The binder covered a surface of uridine phosphorylase from Enterobacteriaceae made up of an exposed β-strand edge and a hydrophobic patch between the sheet and a helix, with charged residues around its rim. In the starting design, the first strand of the 77-residue minibinder paired with that edge while its first helix lay across the patch. All structures and outcomes here were computed predictions, and none was tested experimentally.

Target sequence: MSKSDVFHLGLTKNDLQGAQLAIVPGDPERVEKIAALMDKPVKLASHREFTSWRAELDGKAVIVCSTGIGGPSTSIAVEELAQLGIRTFLRIGTTGAIQPHINVGATFW

Starting binder sequence: MRRRRRYYVEVIDVDGGNFVGYFAIDDDDDEEEVIRALAELAKEITEAMEEDEDEDGNETFVRFYLAIVDFFRRLFA

Each variant was compared with the parent sequence, meaning the best design up to that point. Residues belong to the binder unless identified as the target's.

## Variant 1: positions 10, 19 and 72

Isoleucine in place of Glu10, tyrosine in place of Phe19 and leucine in place of Phe72 were predicted to be deleterious. Only Glu10 had made a substantial contact, a backbone hydrogen bond to target Arg91. The variant could not be placed reliably on the target, leaving the cause unclear.

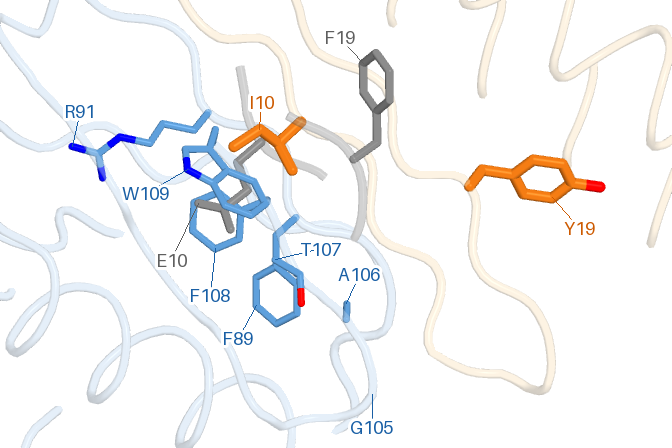
Isoleucine in place of Glu10 and tyrosine in place of Phe19, with old side chains gray, new ones orange and target residues, including Phe89 and Arg91, blue. In every panel, a dashed line is a polar contact in that particular model; only those that persist from model to model count as bonds in the text.

## Variant 2: positions 17, 42 and 68

Predicted binding was reduced by alanine in place of Gly17 and leucine in place of both Ala42 and Ile68. No dependable binding mode emerged. Of the three, only Ala42 had steadily touched the target, at Ile23, so leucine may have been too bulky there.

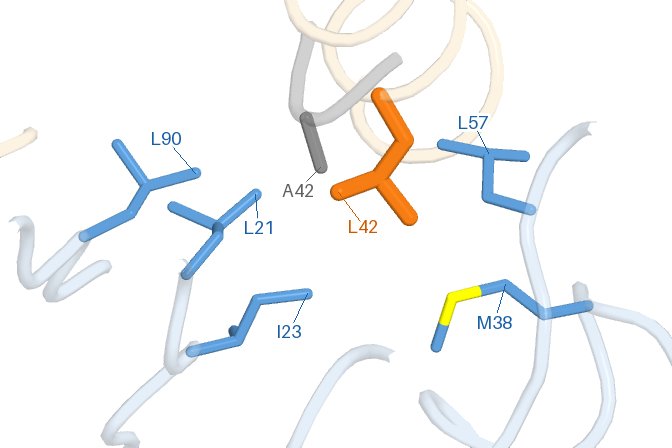
Leucine in place of Ala42, with target Leu21, Ile23 and Leu90.

## Variant 3: positions 10, 45 and 49

With aspartate in place of Glu10, tyrosine in place of Ile45 and glutamate in place of Met49, the design was expected to be a weaker binder. Its placement became uncertain. Ile45 had rested against target Leu21 and Leu90, and Met49 against target Gln20 and Thr88; extra bulk or charge may have suited this uncharged patch poorly.

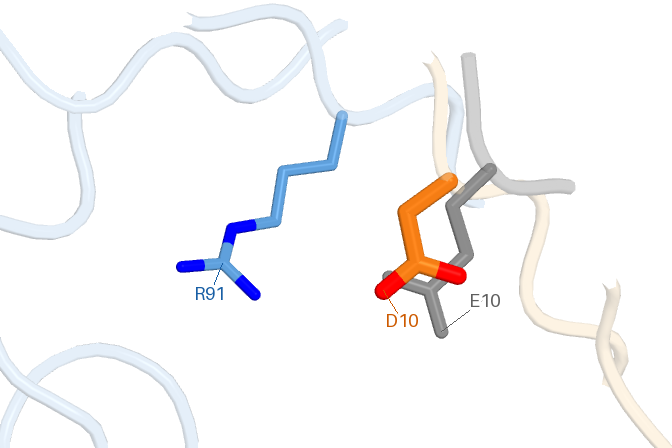
Aspartate in place of Glu10, with target Arg91.

## Variant 4: positions 8 and 65

Lysine in place of Tyr8 and tryptophan in place of Tyr65 were predicted to be neutral, so the parent sequence stayed. Lys8 lost tyrosine's hydrogen bond to target Arg91 but kept the backbone pairing with target Gly93 and the packing against target Thr95. Its long side chain may have partly replaced the ring. Position 65 made no lasting contact.

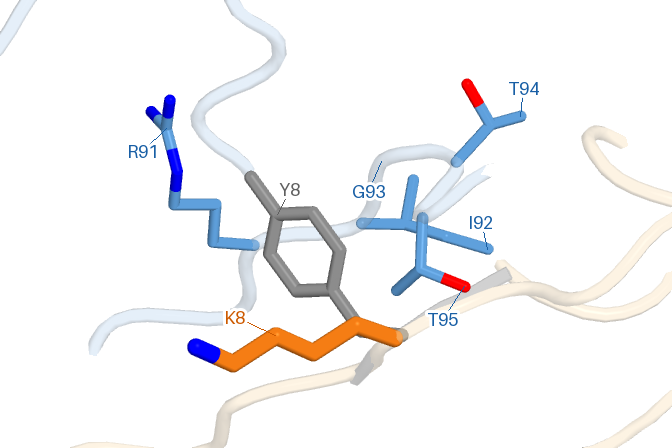
Lysine in place of Tyr8, with target Arg91, Gly93 and Thr95.

## Variant 5: positions 6 and 35

Predicted affinity was lower with asparagine in place of Arg6 and valine in place of Ile35. Arg6 had lain against target Gly96 and Pro100, and Ile35 against target Lys33, Ile34 and Leu37. Shortening both may have cost packing, but the modelled complex was too uncertain to tell.

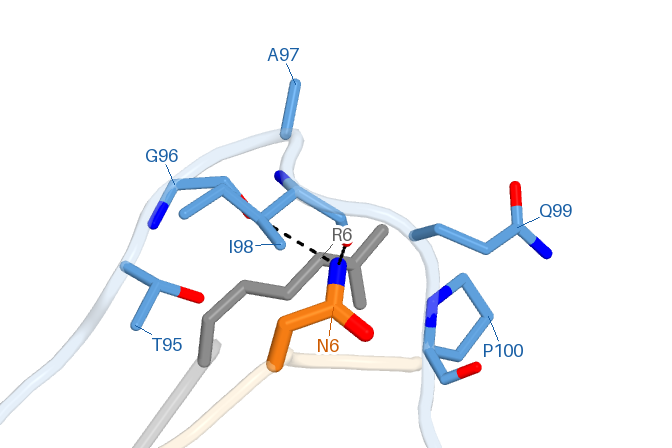
Asparagine in place of Arg6, with target Thr95, Gly96 and Pro100.

## Variant 6: positions 8 and 10

A variant with phenylalanine in place of Tyr8 and leucine in place of Glu10 was predicted to bind worse. It had no well-defined position on the target. Both original residues had hydrogen-bonded to target Arg91, Glu10 through its backbone, and removing two polar groups near that charge may have been unfavorable.

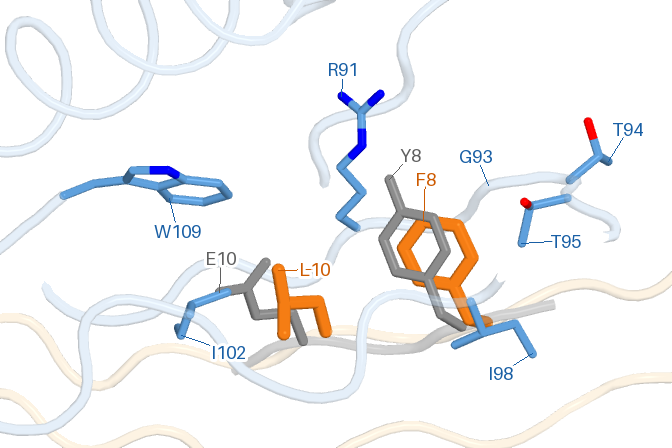
Phenylalanine in place of Tyr8 and leucine in place of Glu10, with target Arg91 and Gly93.

## Variant 7: positions 8 and 13

Asparagine in place of both Tyr8 and Asp13 was predicted to be deleterious. No reliable complex resulted. Asp13 had only grazed the target, whereas Tyr8 had covered target Arg91, Gly93 and Thr95, a stretch that the short asparagine probably could not span.

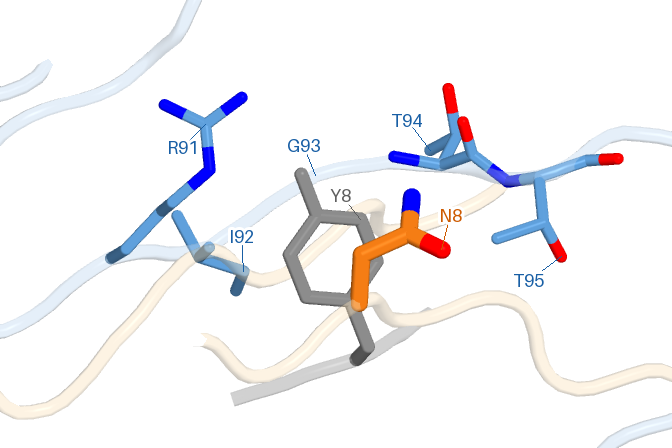
Asparagine in place of Tyr8, overlaid on the parent's pose, with target Arg91, Gly93 and Thr95.

## Variant 8: positions 12, 14 and 39

Threonine in place of Ile12, leucine in place of Val14 and isoleucine in place of Ala39 were predicted to be beneficial, and all three entered the parent sequence. Thr12 kept its backbone bond to target Phe89 but stopped packing against it. Leu14, in a loop, now reached target Phe89 and Ala82 as well as Arg87. In the helix, Ile39 settled against target Leu37 and Met38, where alanine had hardly made contact. The two larger hydrophobic side chains plausibly filled vacant space, though neither was tested alone.

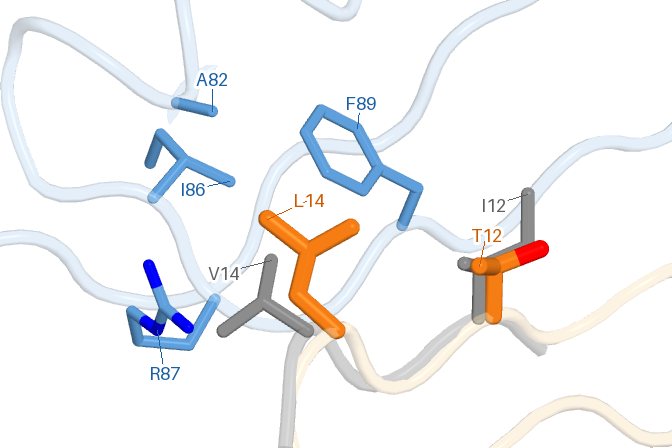
Leucine in place of Val14 and threonine in place of Ile12, with target Ala82, Arg87 and Phe89.

## Variant 9: positions 12 and 50

Glutamine in place of Thr12 and aspartate in place of Glu50 left predicted binding unchanged and were not kept. The backbone bond from position 12 to target Phe89 survived, as did the salt bridge from position 50 to target Lys60, which either acid could apparently supply.

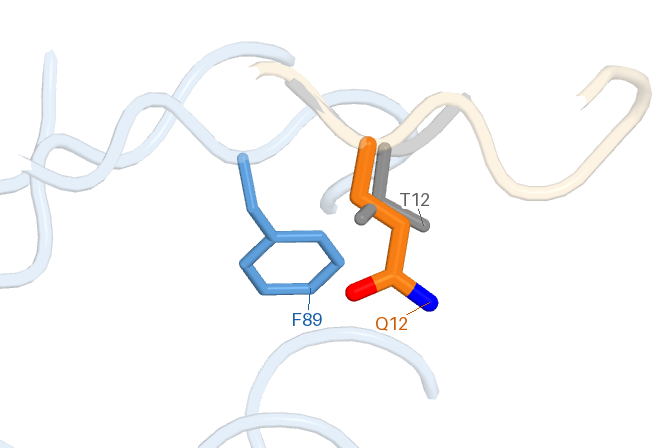
Glutamine in place of Thr12, with target Phe89.

## Variant 10: positions 15 and 47

Predicted affinity was about the same with tryptophan in place of Asp15 and glutamine in place of Glu47, and neither was retained. Trp15 exchanged a salt bridge with target Arg87 for packing against it, while Gln47 removed a negative charge near target Asp58. These effects may have been small or may have cancelled.

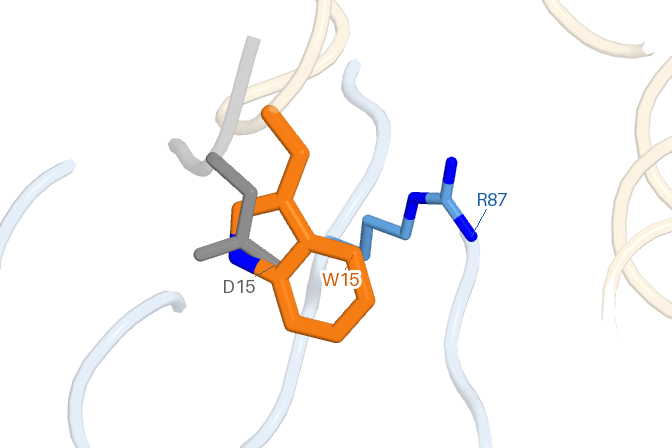
Tryptophan in place of Asp15, with target Arg87.

## Variant 11: positions 32 and 73

Aspartate in place of Glu32 and methionine in place of Arg73 were predicted to be neutral and were dropped. Asp32 formed a salt bridge with target Lys33 while Glu31 lost its own, seemingly an even trade. Position 73 had no steady contact either way.

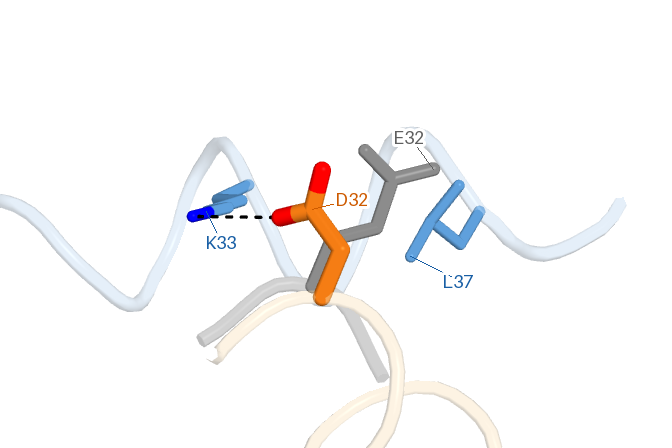
Aspartate in place of Glu32, with target Lys33 and Leu37.

## Variant 12: positions 20 and 38

Alanine in place of Val20 and tyrosine in place of Leu38 reduced predicted binding. Position 20 only skimmed the target. Leu38 had sat against target Leu90 and Ile92; tyrosine also reached target Ile23, Pro25, Ile34 and Arg91 and hydrogen-bonded to the backbone of target Ile92. Meanwhile, Tyr8 lost its hydrogen bond to target Arg91 and some packing, so accommodating the new ring may have disturbed the binder's strand.

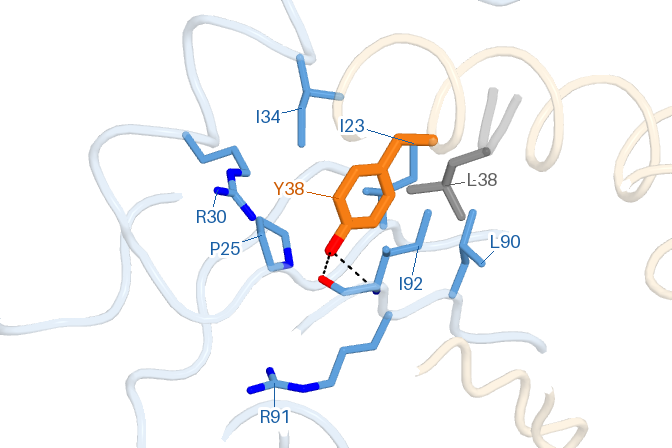
Tyrosine in place of Leu38, with target Ile23, Ile34, Leu90 and Ile92.

## Variant 13: positions 22 and 76

With methionine in place of Tyr22 and asparagine in place of Phe76, predicted binding was unchanged, and the parent sequence stood. Met22 gained packing against target Thr95, while Tyr8 lost contact with target Arg91 and Ile45 with target Leu90. As in variant 4, the bond from Tyr8 to target Arg91 appeared dispensable.

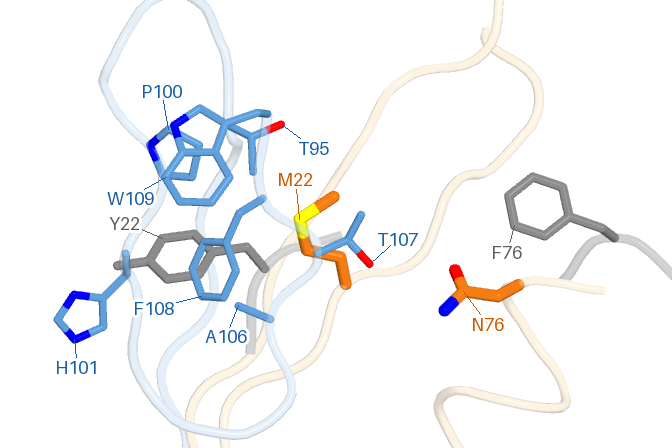
Methionine in place of Tyr22 and asparagine in place of Phe76, with target Thr95, His101 and Trp109.

## Variant 14: positions 6 and 39

Methionine in place of both Arg6 and Ile39 was expected to give a weaker binder. Met6 preserved the contacts with target Thr95. Met39 still touched target Met38 but left target Leu37 for Ile23 and Ile34. Arg36 also lost target Leu37, and Glu31 its salt bridge to target Lys33, suggesting a poorer fit between the two helices.

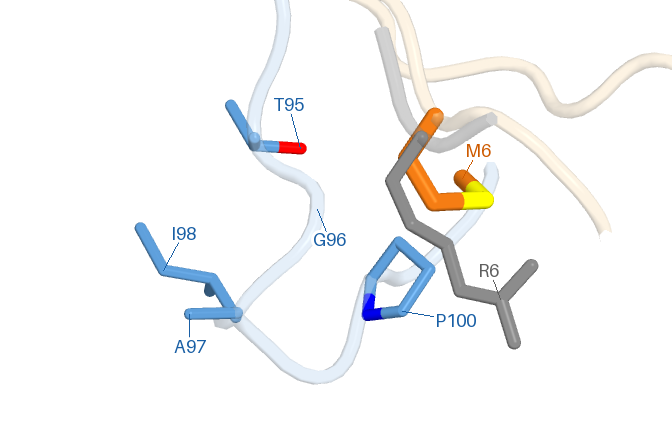
Methionine in place of Arg6, with target Thr95 and Pro100.

## Variant 15: positions 24, 25 and 35

Serine in place of Ala24, valine in place of Ile25 and asparagine in place of Ile35 were predicted to be neutral and were not adopted. Only position 35 steadily contacted the target. Asparagine there stayed against target Ile34 and gave up target Leu37, perhaps compensated by its hydrogen bond to target Arg30 and a new salt bridge from Glu10 to target Arg91.

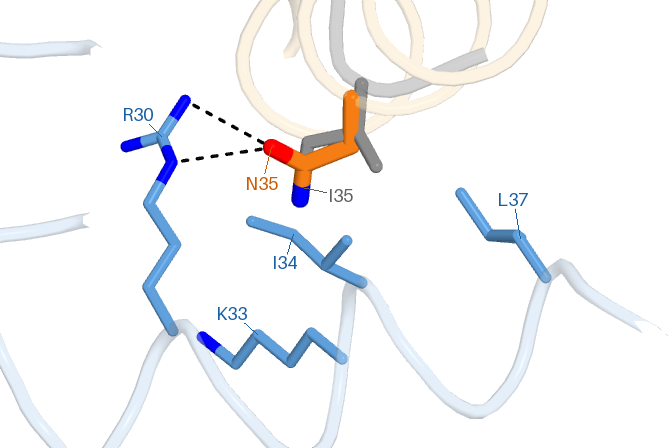
Asparagine in place of Ile35, with target Arg30, Ile34 and Leu37.

## Variant 16: positions 23, 38 and 76

The design with leucine in place of both Phe23 and Phe76 and tyrosine in place of Leu38 was predicted to bind about as well as the parent sequence, which was kept. Leu76 took over packing against target Ile102 from position 23. Tyr38 this time engaged only target Ile92, and Tyr8 held its contacts, which may explain the difference from variant 12.

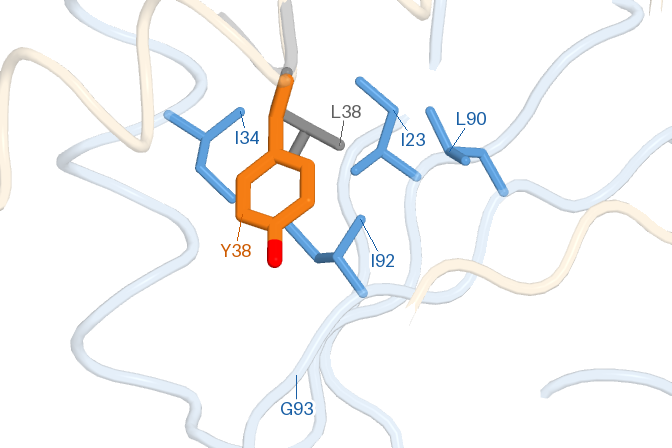
Tyrosine in place of Leu38, with target Leu90 and Ile92.

## Variant 17: positions 10 and 22

Predicted affinity was higher with glutamine in place of Glu10 and histidine in place of Tyr22, and both were carried forward. Gln10 maintained the backbone bond to target Arg91, and His22, like tyrosine, only brushed the target. Leu38 gained contact with target Ile34, while Glu31 lost its salt bridge to target Lys33. These contacts did not clearly explain the gain.

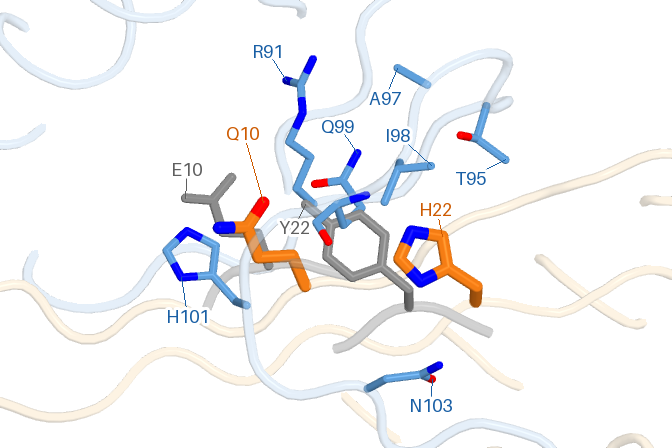
Histidine in place of Tyr22 and glutamine in place of Glu10, with target Arg91, Thr95 and Asn103.

## Variant 18: positions 8 and 14

With asparagine in place of Tyr8 and glutamine in place of Leu14, the design was predicted to bind worse. Both backbone hydrogen bonds persisted, but position 8 lost target Arg91, Thr94 and Thr95, and position 14 lost target Ala82 and Phe89. Strand pairing apparently needed support from side-chain packing.

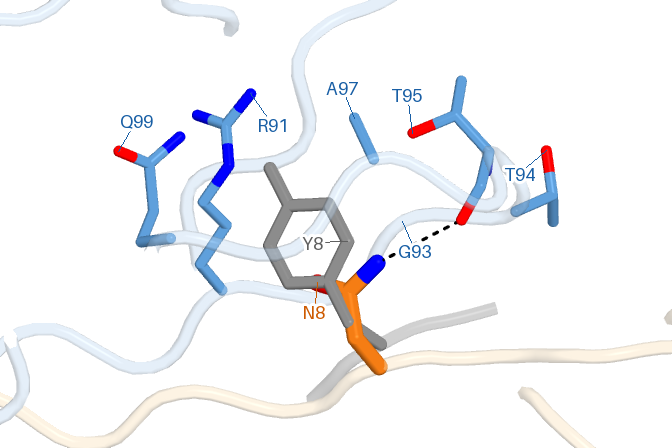
Asparagine in place of Tyr8, with target Arg91, Gly93, Thr94 and Thr95.

## Variant 19: positions 46 and 68

Serine in place of Thr46 and methionine in place of Ile68 improved predicted binding, and both were kept. Ser46 largely gave up threonine's contact with target Lys60, and position 68 still made no consistent contact. Elsewhere, Asp13 gained a hydrogen bond to target Thr88 and Met49 reached target Leu21, so the benefit may have come indirectly, through a small adjustment of the binder.

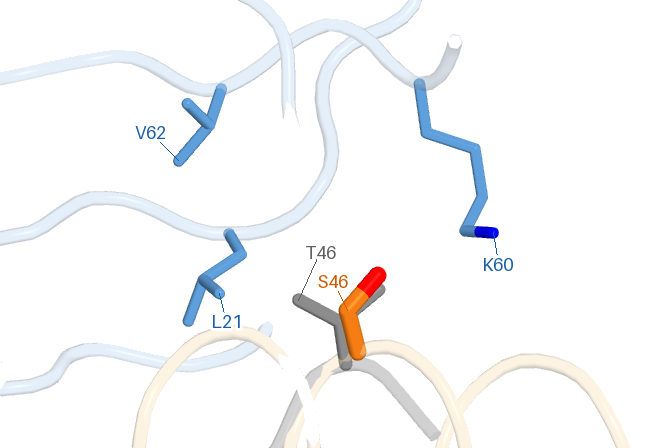
Serine in place of Thr46, with target Leu21, Lys60 and Val62.

## The final design and what the predictions favored

Variant 19 was the best design overall, combining the substitutions of variants 8, 17 and 19. It was predicted to bind far better than the starting design, with a confidently modelled interface.

Final binder sequence: MRRRRRYYVQVTDLDGGNFVGHFAIDDDDDEEEVIRALIELAKEISEAMEEDEDEDGNETFVRFYLAMVDFFRRLFA

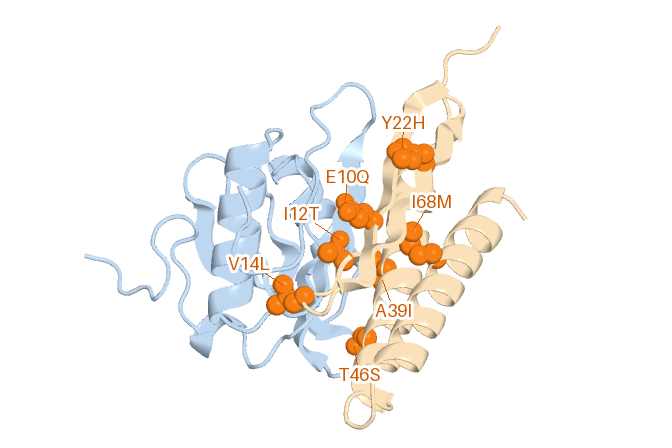
The whole final complex, with the target pale blue, the binder pale orange and side chains that differ from the start as orange spheres.

The predictions favored a binder whose positions 6, 8, 10, 12 and 14 paired through the backbone with target Thr95, Gly93, Arg91, Phe89 and Arg87. Because substitutions always came in groups, the side-chain preferences remained inferences. Position 8 suited a large or long residue such as tyrosine or lysine, position 10 glutamine or glutamate, and position 14 a leucine able to reach target Ala82 and Phe89. Position 12 accepted polar residues.

On the helix, the favored face was mostly hydrophobic: Leu38 and Leu41 against target Leu90, Ile39 against target Leu37 and Met38, a small Ala42 against target Ile23, and Ile45 and Met49 against target Leu21. Acids at positions 15, 31 and 50 paired with target Arg87, Arg30 and Lys60, although the rim changes in variants 9 to 11 made little predicted difference.

The predictions argued against asparagine at position 8, hydrophobic residues or aspartate at 10, glutamine at 14 and methionine at 39. Tyrosine at 38 brought no predicted gain even when it added contacts. More tentatively, since those complexes were poorly defined, they disfavored extra bulk at 42 or 45 and a negative charge at 49.